# Reviewing a minibinder for bacterial holo-[acyl-carrier-protein] synthase

The starting design is a 69-residue helical minibinder that meets its target, bacterial holo-[acyl-carrier-protein] synthase, mainly through helices 3 and 4. All structures and binding outcomes here are computational estimates, with no measurement behind them.

Target sequence: MISGHVIGLGCDLCDIARVRGVWERQGDRFLEYTFTPGERAYCLGMRDPVPFLAARFAAKEAVAKAFGTGIGAELGWKSIEVYHGERGEPLVRLDTQGLALLAARGAKGVLLTLSHTDAMAMAVAALVMDPRNQSLV

Starting design: MSLEDQMYELVKENKDEDSDDAGEYILQKFLDAGVSKKKISAVAASVLRRAPSQNMFNILFYIAIKASQ

Backbone model:
Amino acid sequence: MISGHVIGLGCDLCDIARVRGVWERQGDRFLEYTFTPGERAYCLGMRDPVPFLAARFAAKEAVAKAFGTGIGAELGWKSIEVYHGERGEPLVRLDTQGLALLAARGAKGVLLTLSHTDAMAMAVAALVMDPRNQSLV
Amino acid sequence: MSLEDQMYELVKENKDEDSDDAGEYILQKFLDAGVSKKKISAVAASVLRRAPSQNMFNILFYIAIKASQ
């Protein structure tokens, strides 16, 4: 759906074992701190949730890098929600704070792609500007 | 030195300690220095991308979660 010029780009590699380790140490508090309810429901429905959690962790880092802020005071973990379209494609939903940053950058949306091996999850995110409808949509 | 740099250095100095013990120690140092819990949590979250090891990652998540409560 979104096409246009890329005005921000970010990527992240996340070690799946690293996410497994912190979840083992912190339990449900890690999940509740880091992931939205929708992300938790999706991932916990899997036989092994950790690769899918790691992919969302990488996605949040990649999106925050594309904004140039990183995860922190301006853009939190749950400001960025990964969900899926009808074809299973990963999509990004932003909270109010994230939408304000998107608008401040002049971007119309965020593109996201995910991949993983048995050991690593990867995400690439791009902020895109639609030159046809820059200030109106 | 930024708060992020200060936290990173303390986490690095304690990278071989138990992550809950190190996390609690570092959290208390920032609280004693007058840094709000909200700020401590945000700093820990921002420093996560700099963690090269599992234990440093665990320490930072401990701090971020505890300070967010």

On helix 4, binder F57, F61 and I65 cover a patch that includes target V22, F30, Y33 and F57. On helix 3, binder L48 rests against target W77. Binder D18, S19 and D20 make polar contacts with target R25, while binder Q54 and the loop before it hold target R18. Each trial modifies the best design so far and is compared with it.

## The two main contact helices

Trial 1 replaces N with G at position 58 and F with Q at position 61, and scores far below the starting design, which is retained. The variant cannot be placed on the target with confidence. Binder F61 had covered target V22, F30, Y33 and F57, a greasy surface that probably suits glutamine poorly, though glycine may also weaken helix 4.

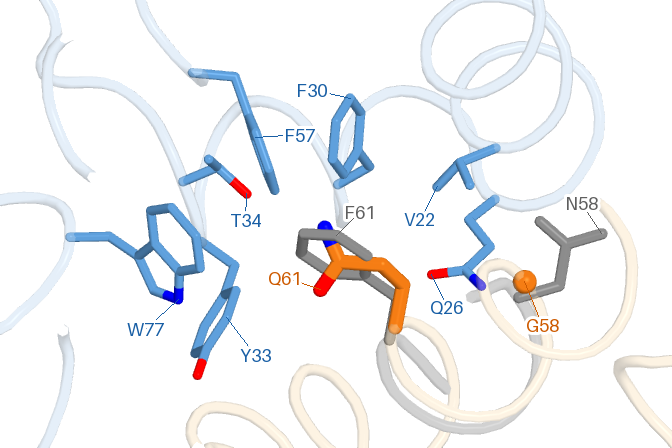
F to Q at position 61 and N to G at position 58 near target V22, F30, Y33 and F57, with old side chains gray, new ones orange and target residues blue. Dashes in these pictures mark polar contacts in a single prediction; the text counts only contacts that most of the models share.

Trial 2 makes the replacements D to H at position 20, A to L at 45, S to Q at 46 and Y to T at 62. It ranks far worse and is dropped. Binder L45 gains packing against target Y33, I71 and W77, and binder T62 hydrogen bonds to target Q26. However, hydrogen bonds replace the salt bridge from position 20 to target R25, and packing on target A73 and F30 is reduced. No single cause stands out.

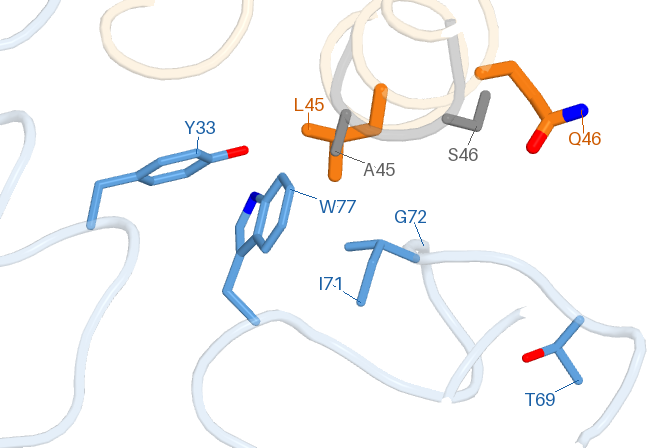
A to L at position 45 and S to Q at position 46, with target Y33, T69, I71 and W77.

In trial 3, R to K at position 49 and S to T at 53 are predicted to improve binding, and both are carried forward. The arginine on helix 3 only grazed the target. The lysine forms a salt bridge with target D12, hydrogen bonds to the backbone of target L13 and lies against target E61. Loop position 53 remains peripheral, so a better-placed positive charge is the likelier explanation.

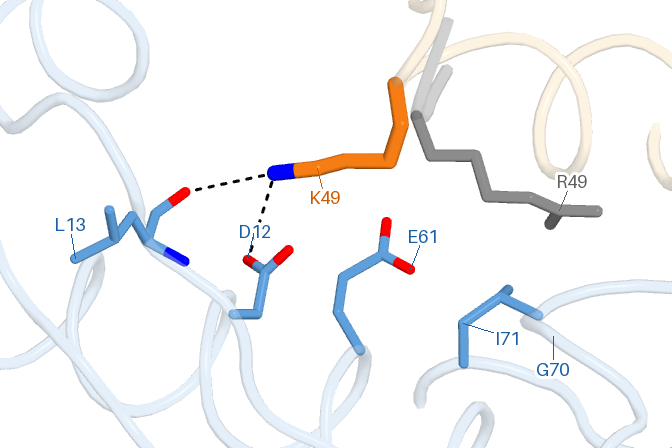
R to K at position 49, with target D12, L13 and E61.

Trial 4 changes helix 3 with S to E at position 41, A to S at 42, A to N at 45 and S to K at 46. It scores above the best design so far and takes its place. Binder E41 and N45 now hydrogen bond to target Y33, and N45 also bonds to target W77 while packing against it and target I71. These aromatic residues carry polar groups that welcome such partners. That may outweigh the packing on target A73 lost at position 42, although no replacement is tested alone.

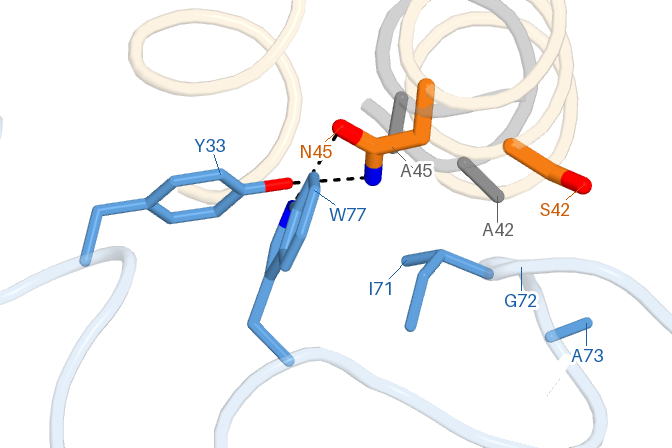
A to N at position 45 and A to S at position 42, with target Y33, I71, A73 and W77.

Trial 5, L to F at position 48 with K to Y at 49, is predicted to diminish binding sharply and is rejected. Binder F48 still lies against target W77, but binder Y49 finds no lasting contact. The missing salt bridge to target D12 is a plausible cause.

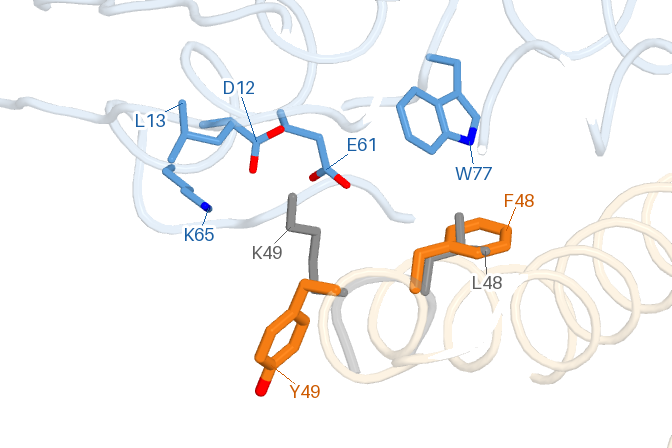
K to Y at position 49 and L to F at position 48, with target D12, E61 and W77.

For trial 6, P to G at position 52 and I to W at 65, the predicted effect is positive, and this becomes the best design so far. Binder W65 meets target R29 and Y33, as isoleucine did, but its broad ring may cover them better. Loop position 52 loses its backbone hydrogen bond to target R18. Elsewhere, binder D20 gains a bond to target Q26, and binder K49 regains one to target L13 that had lapsed in trial 4.

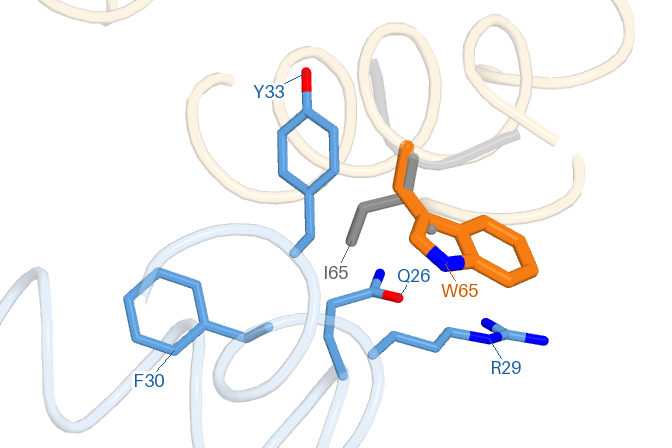
I to W at position 65, with target R29 and Y33.

Trial 7 combines N to M at position 45, Q to W at 54, W to P at 65 and S to G at 68. It ranks far worse and is discarded. No reliable complex emerges. The original residues all touched the target, including its R18, Y33 and W77, and proline and glycine may also disrupt the end of helix 4.

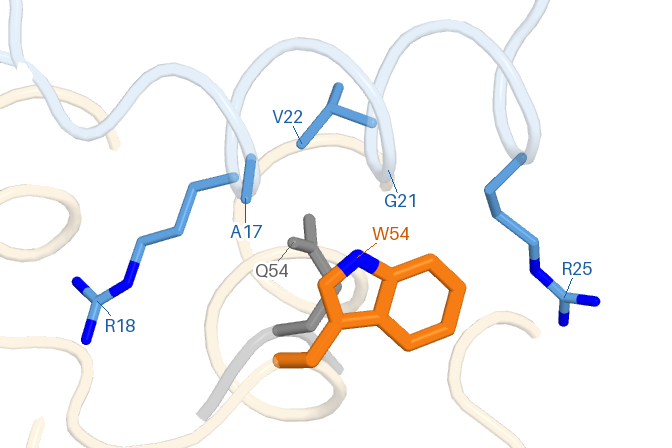
Q to W at position 54, with target R18, G21 and V22.

## Helix 3 and the following loop

Trial 8, E to L at position 41 and K to L at 49, scores far below the best design so far and is not kept. Binder L41 packs against target G72 instead of bonding to target Y33, and binder L49 only brushes target D12 and E61. Leucine can neither hydrogen bond through its side chain nor pair with an acid, which likely matters here.

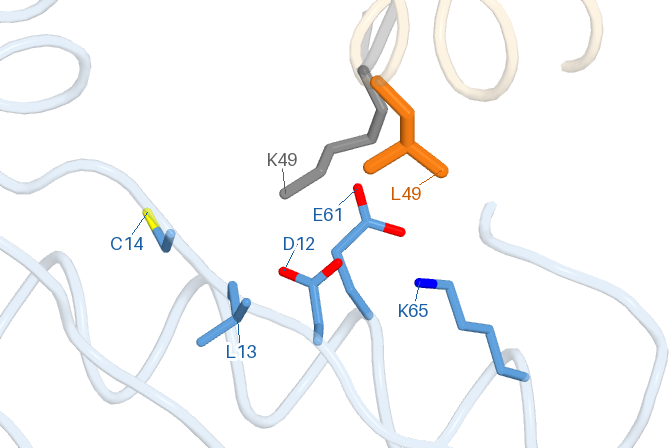
K to L at position 49, with target D12, L13 and E61.

With N to T at position 45 and G to Y at 52, trial 9 ranks about level, so the trial 6 design stays. Binder T45 keeps the packing on target I71 and W77 without asparagine's hydrogen bonds, suggesting that those bonds are dispensable. Binder Y52, like glycine, hardly reaches target R18.

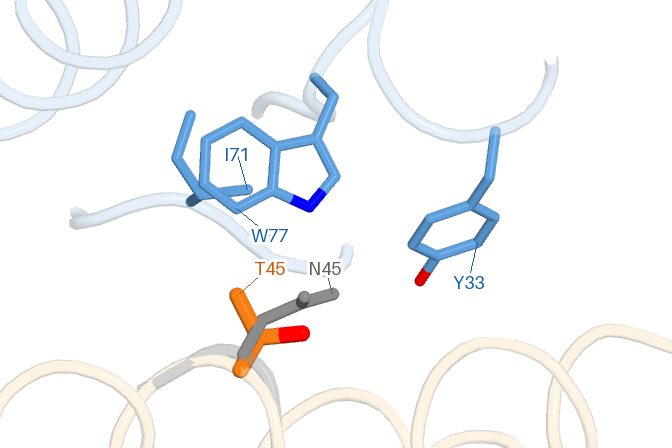
N to T at position 45, with target Y33, I71 and W77.

## Helix 4 and the contacts around target R25

Trial 10 makes N to D at position 58 and W to I at 65. The predicted effect is negative, and neither is adopted. Binder D58 rests against target R25 as asparagine did, without forming a salt bridge. Binder I65 still reaches target R29 and Y33, but binder F61 loses contact with target Q26 and R29. The result fits a preference for tryptophan at 65 without isolating it.

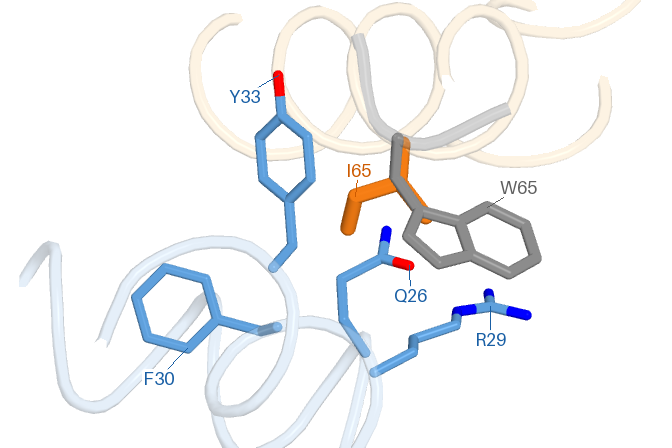
W to I at position 65, with target Q26, R29 and Y33.

In trial 11, S to T at position 19 and Q to I at 54 are predicted to impair binding severely, and are set aside. On helix 2, binder T19 loses serine's hydrogen bond to target R25. At the start of helix 4, binder I54 still touches target R18 but cannot bond to its backbone. Either loss could contribute.

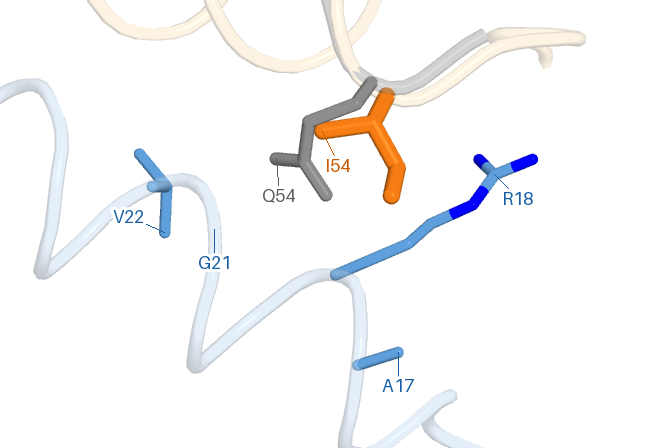
Q to I at position 54, with target R18, G21 and V22.

Trial 12, S to A at position 42 and F to V at 57, ranks worse and is dropped. Position 42 is marginal with either residue. Binder F57 spanned target R18, V22 and F57, whereas valine reaches only R18, probably leaving the hydrophobic patch underfilled.

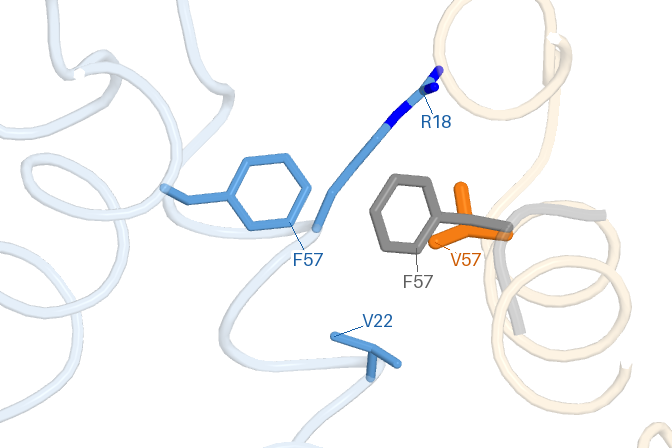
F to V at position 57, with target R18, V22 and F57.

Trial 13 pairs D to N at position 20 with S to A at 42 and scores about the same, leaving the best design so far in place. Binder N20 keeps the hydrogen bond to target Q26 but gives up salt bridges to target R25 and R29, which thus appear optional. Alanine at 42 again makes only glancing contact, and its tolerance here points to valine as the problem in trial 12.

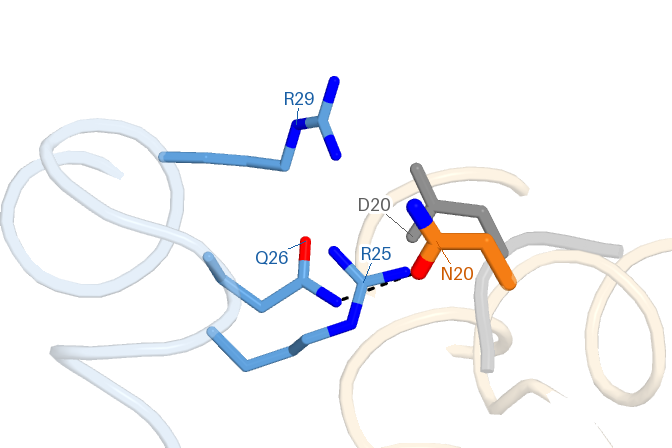
D to N at position 20, with target R25, Q26 and R29.

For trial 14, S to M at position 19 and G to P at 52, the predicted effect is strongly negative, and the variant is rejected. Binder M19 packs against target R25 and Q26 in place of serine's hydrogen bond, and binder D20 loses its polar contacts. Proline at 52 stays at the edge of target R18 and was present in earlier leading designs, so methionine is the stronger suspect.

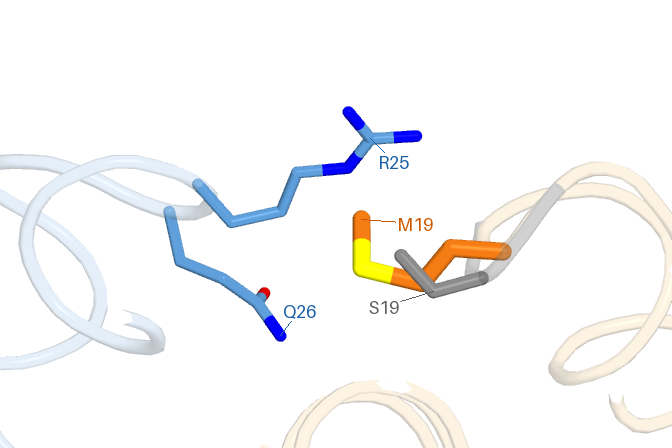
S to M at position 19, with target R25 and Q26.

Trial 15, F to M at position 61 and A to G at 64, leaves predicted binding essentially unchanged and is not carried forward. Binder M61 covers target V22, F30, Y33 and F57, and binder G64 trades packing on target Y33 for a backbone hydrogen bond. A flexible hydrophobic side chain can apparently stand in for the ring.

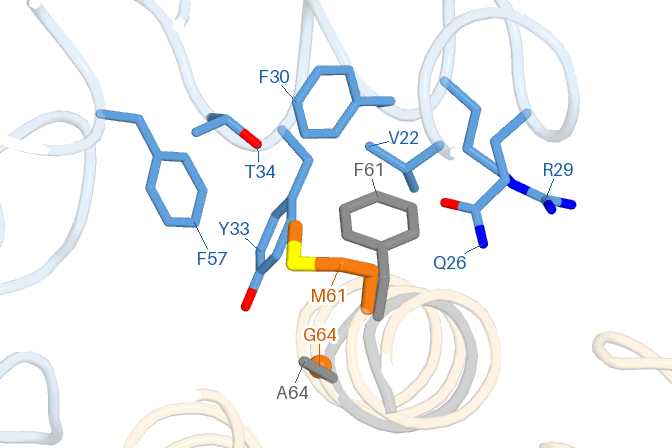
F to M at position 61 and A to G at position 64, with target V22, F30, Y33 and F57.

## The acidic site and the hydrophobic patch

Trial 16 brings E to D at position 41, K to L at 46, K to A at 49 and Q to D at 54. It scores far below the best design so far and is discarded. Binder D41 preserves the contacts with target Y33, and binder D54 swaps a backbone hydrogen bond for a salt bridge with target R18. Binder L46 loses lysine's bond to the backbone of target T69, and binder A49 no longer holds the target. Once more, losing the charge near target D12 accompanies a large decline.

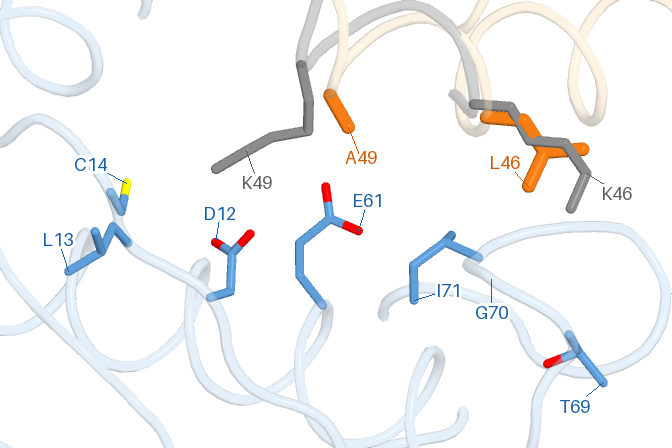
K to L at position 46 and K to A at position 49, with target D12, E61, T69 and G70.

Trial 17, F to L at position 57 and A to D at 64, ranks far worse and is not kept. Its binding mode is too uncertain to read contacts from. Leucine may underfill the space beside target V22 and F57, while aspartate puts a charge where alanine lay against target Y33.

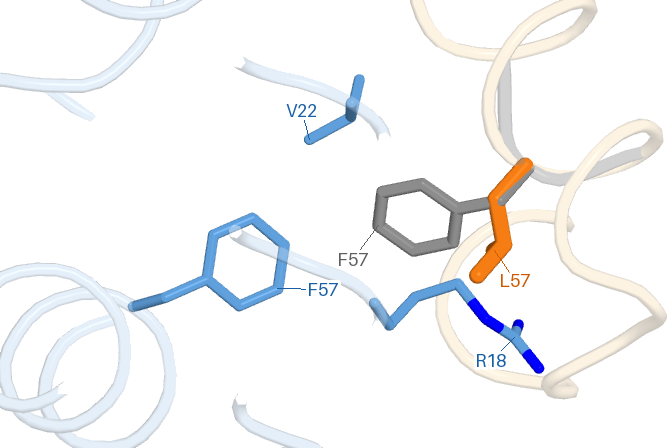
F to L at position 57, with the variant laid onto the earlier design's pose beside target R18, V22 and F57.

Trial 18 makes D to V at position 18, E to R at 41, F to V at 57 and N to R at 58. These are predicted to impair binding greatly and are dropped. Again there is no dependable placement. The replacements remove an acidic partner of target R25, put a like charge near it, shrink position 57 and reverse the charge beside target Y33. Their effects cannot be separated.

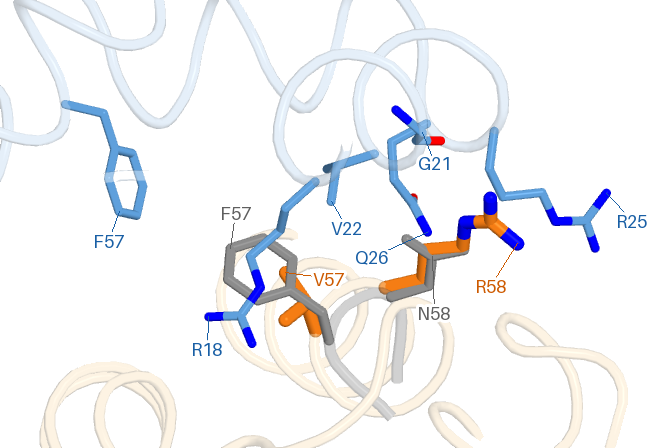
N to R at position 58 and F to V at position 57, with target R18, V22, R25 and F57.

In trial 19, Q to D at position 54 and F to Y at 61 score below the best design so far, which stands. Binder D54 again forms a salt bridge with target R18 at the expense of the backbone bond. Binder Y61 keeps hydrophobic packing and adds a hydrogen bond to target T34. The new polar contacts may not repay the lost bond or the cost of burying a hydroxyl.

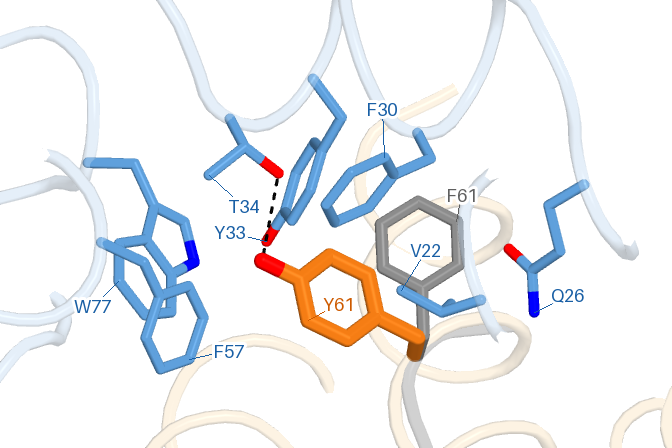
F to Y at position 61, with target V22, F30, Y33, T34 and F57.

## What the target favors

The overall best is the trial 6 design, which carries the replacements from trials 3, 4 and 6. It ranks far better than the start, and its interface is predicted with confidence.

Final design: MSLEDQMYELVKENKDEDSDDAGEYILQKFLDAGVSKKKIESVANKVLKRAGTQNMFNILFYIAWKASQ

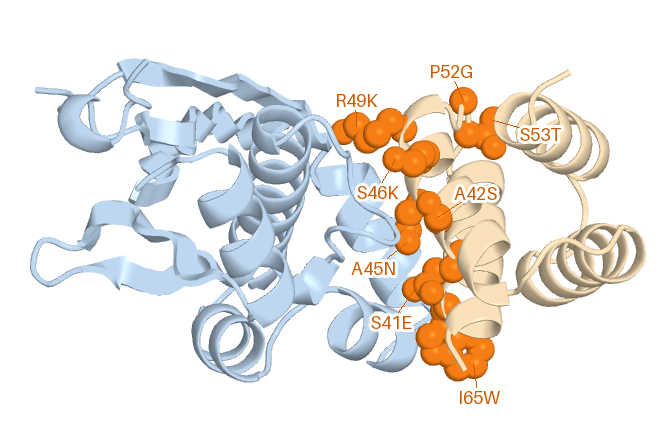
The whole final complex, with the target pale blue, the binder pale orange and side chains that differ from the start as orange spheres.

Every trial changes several residues, so these preferences are inferences. The predictions favor large hydrophobic side chains on helix 4: phenylalanine at 57 against target R18, V22 and F57, phenylalanine or methionine at 61 over target V22, F30 and Y33, and tryptophan at 65 against target R29 and Y33. On helix 3 they favor lysine at 49 for target D12, along with glutamate at 41 and a compact polar residue, asparagine or threonine, at 45 near target Y33 and W77. They also favor serine at 19 and glutamine at 54, which hydrogen bond to target R25 and the backbone of target R18.

Binder positions 20, 42 and 52 appear to allow some variation. The predictions argue against an uncharged residue at 49, a smaller one at 57, a polar one at 61, proline within helix 4, and trading the hydrogen bonds at 19 and 54 for packing or charge.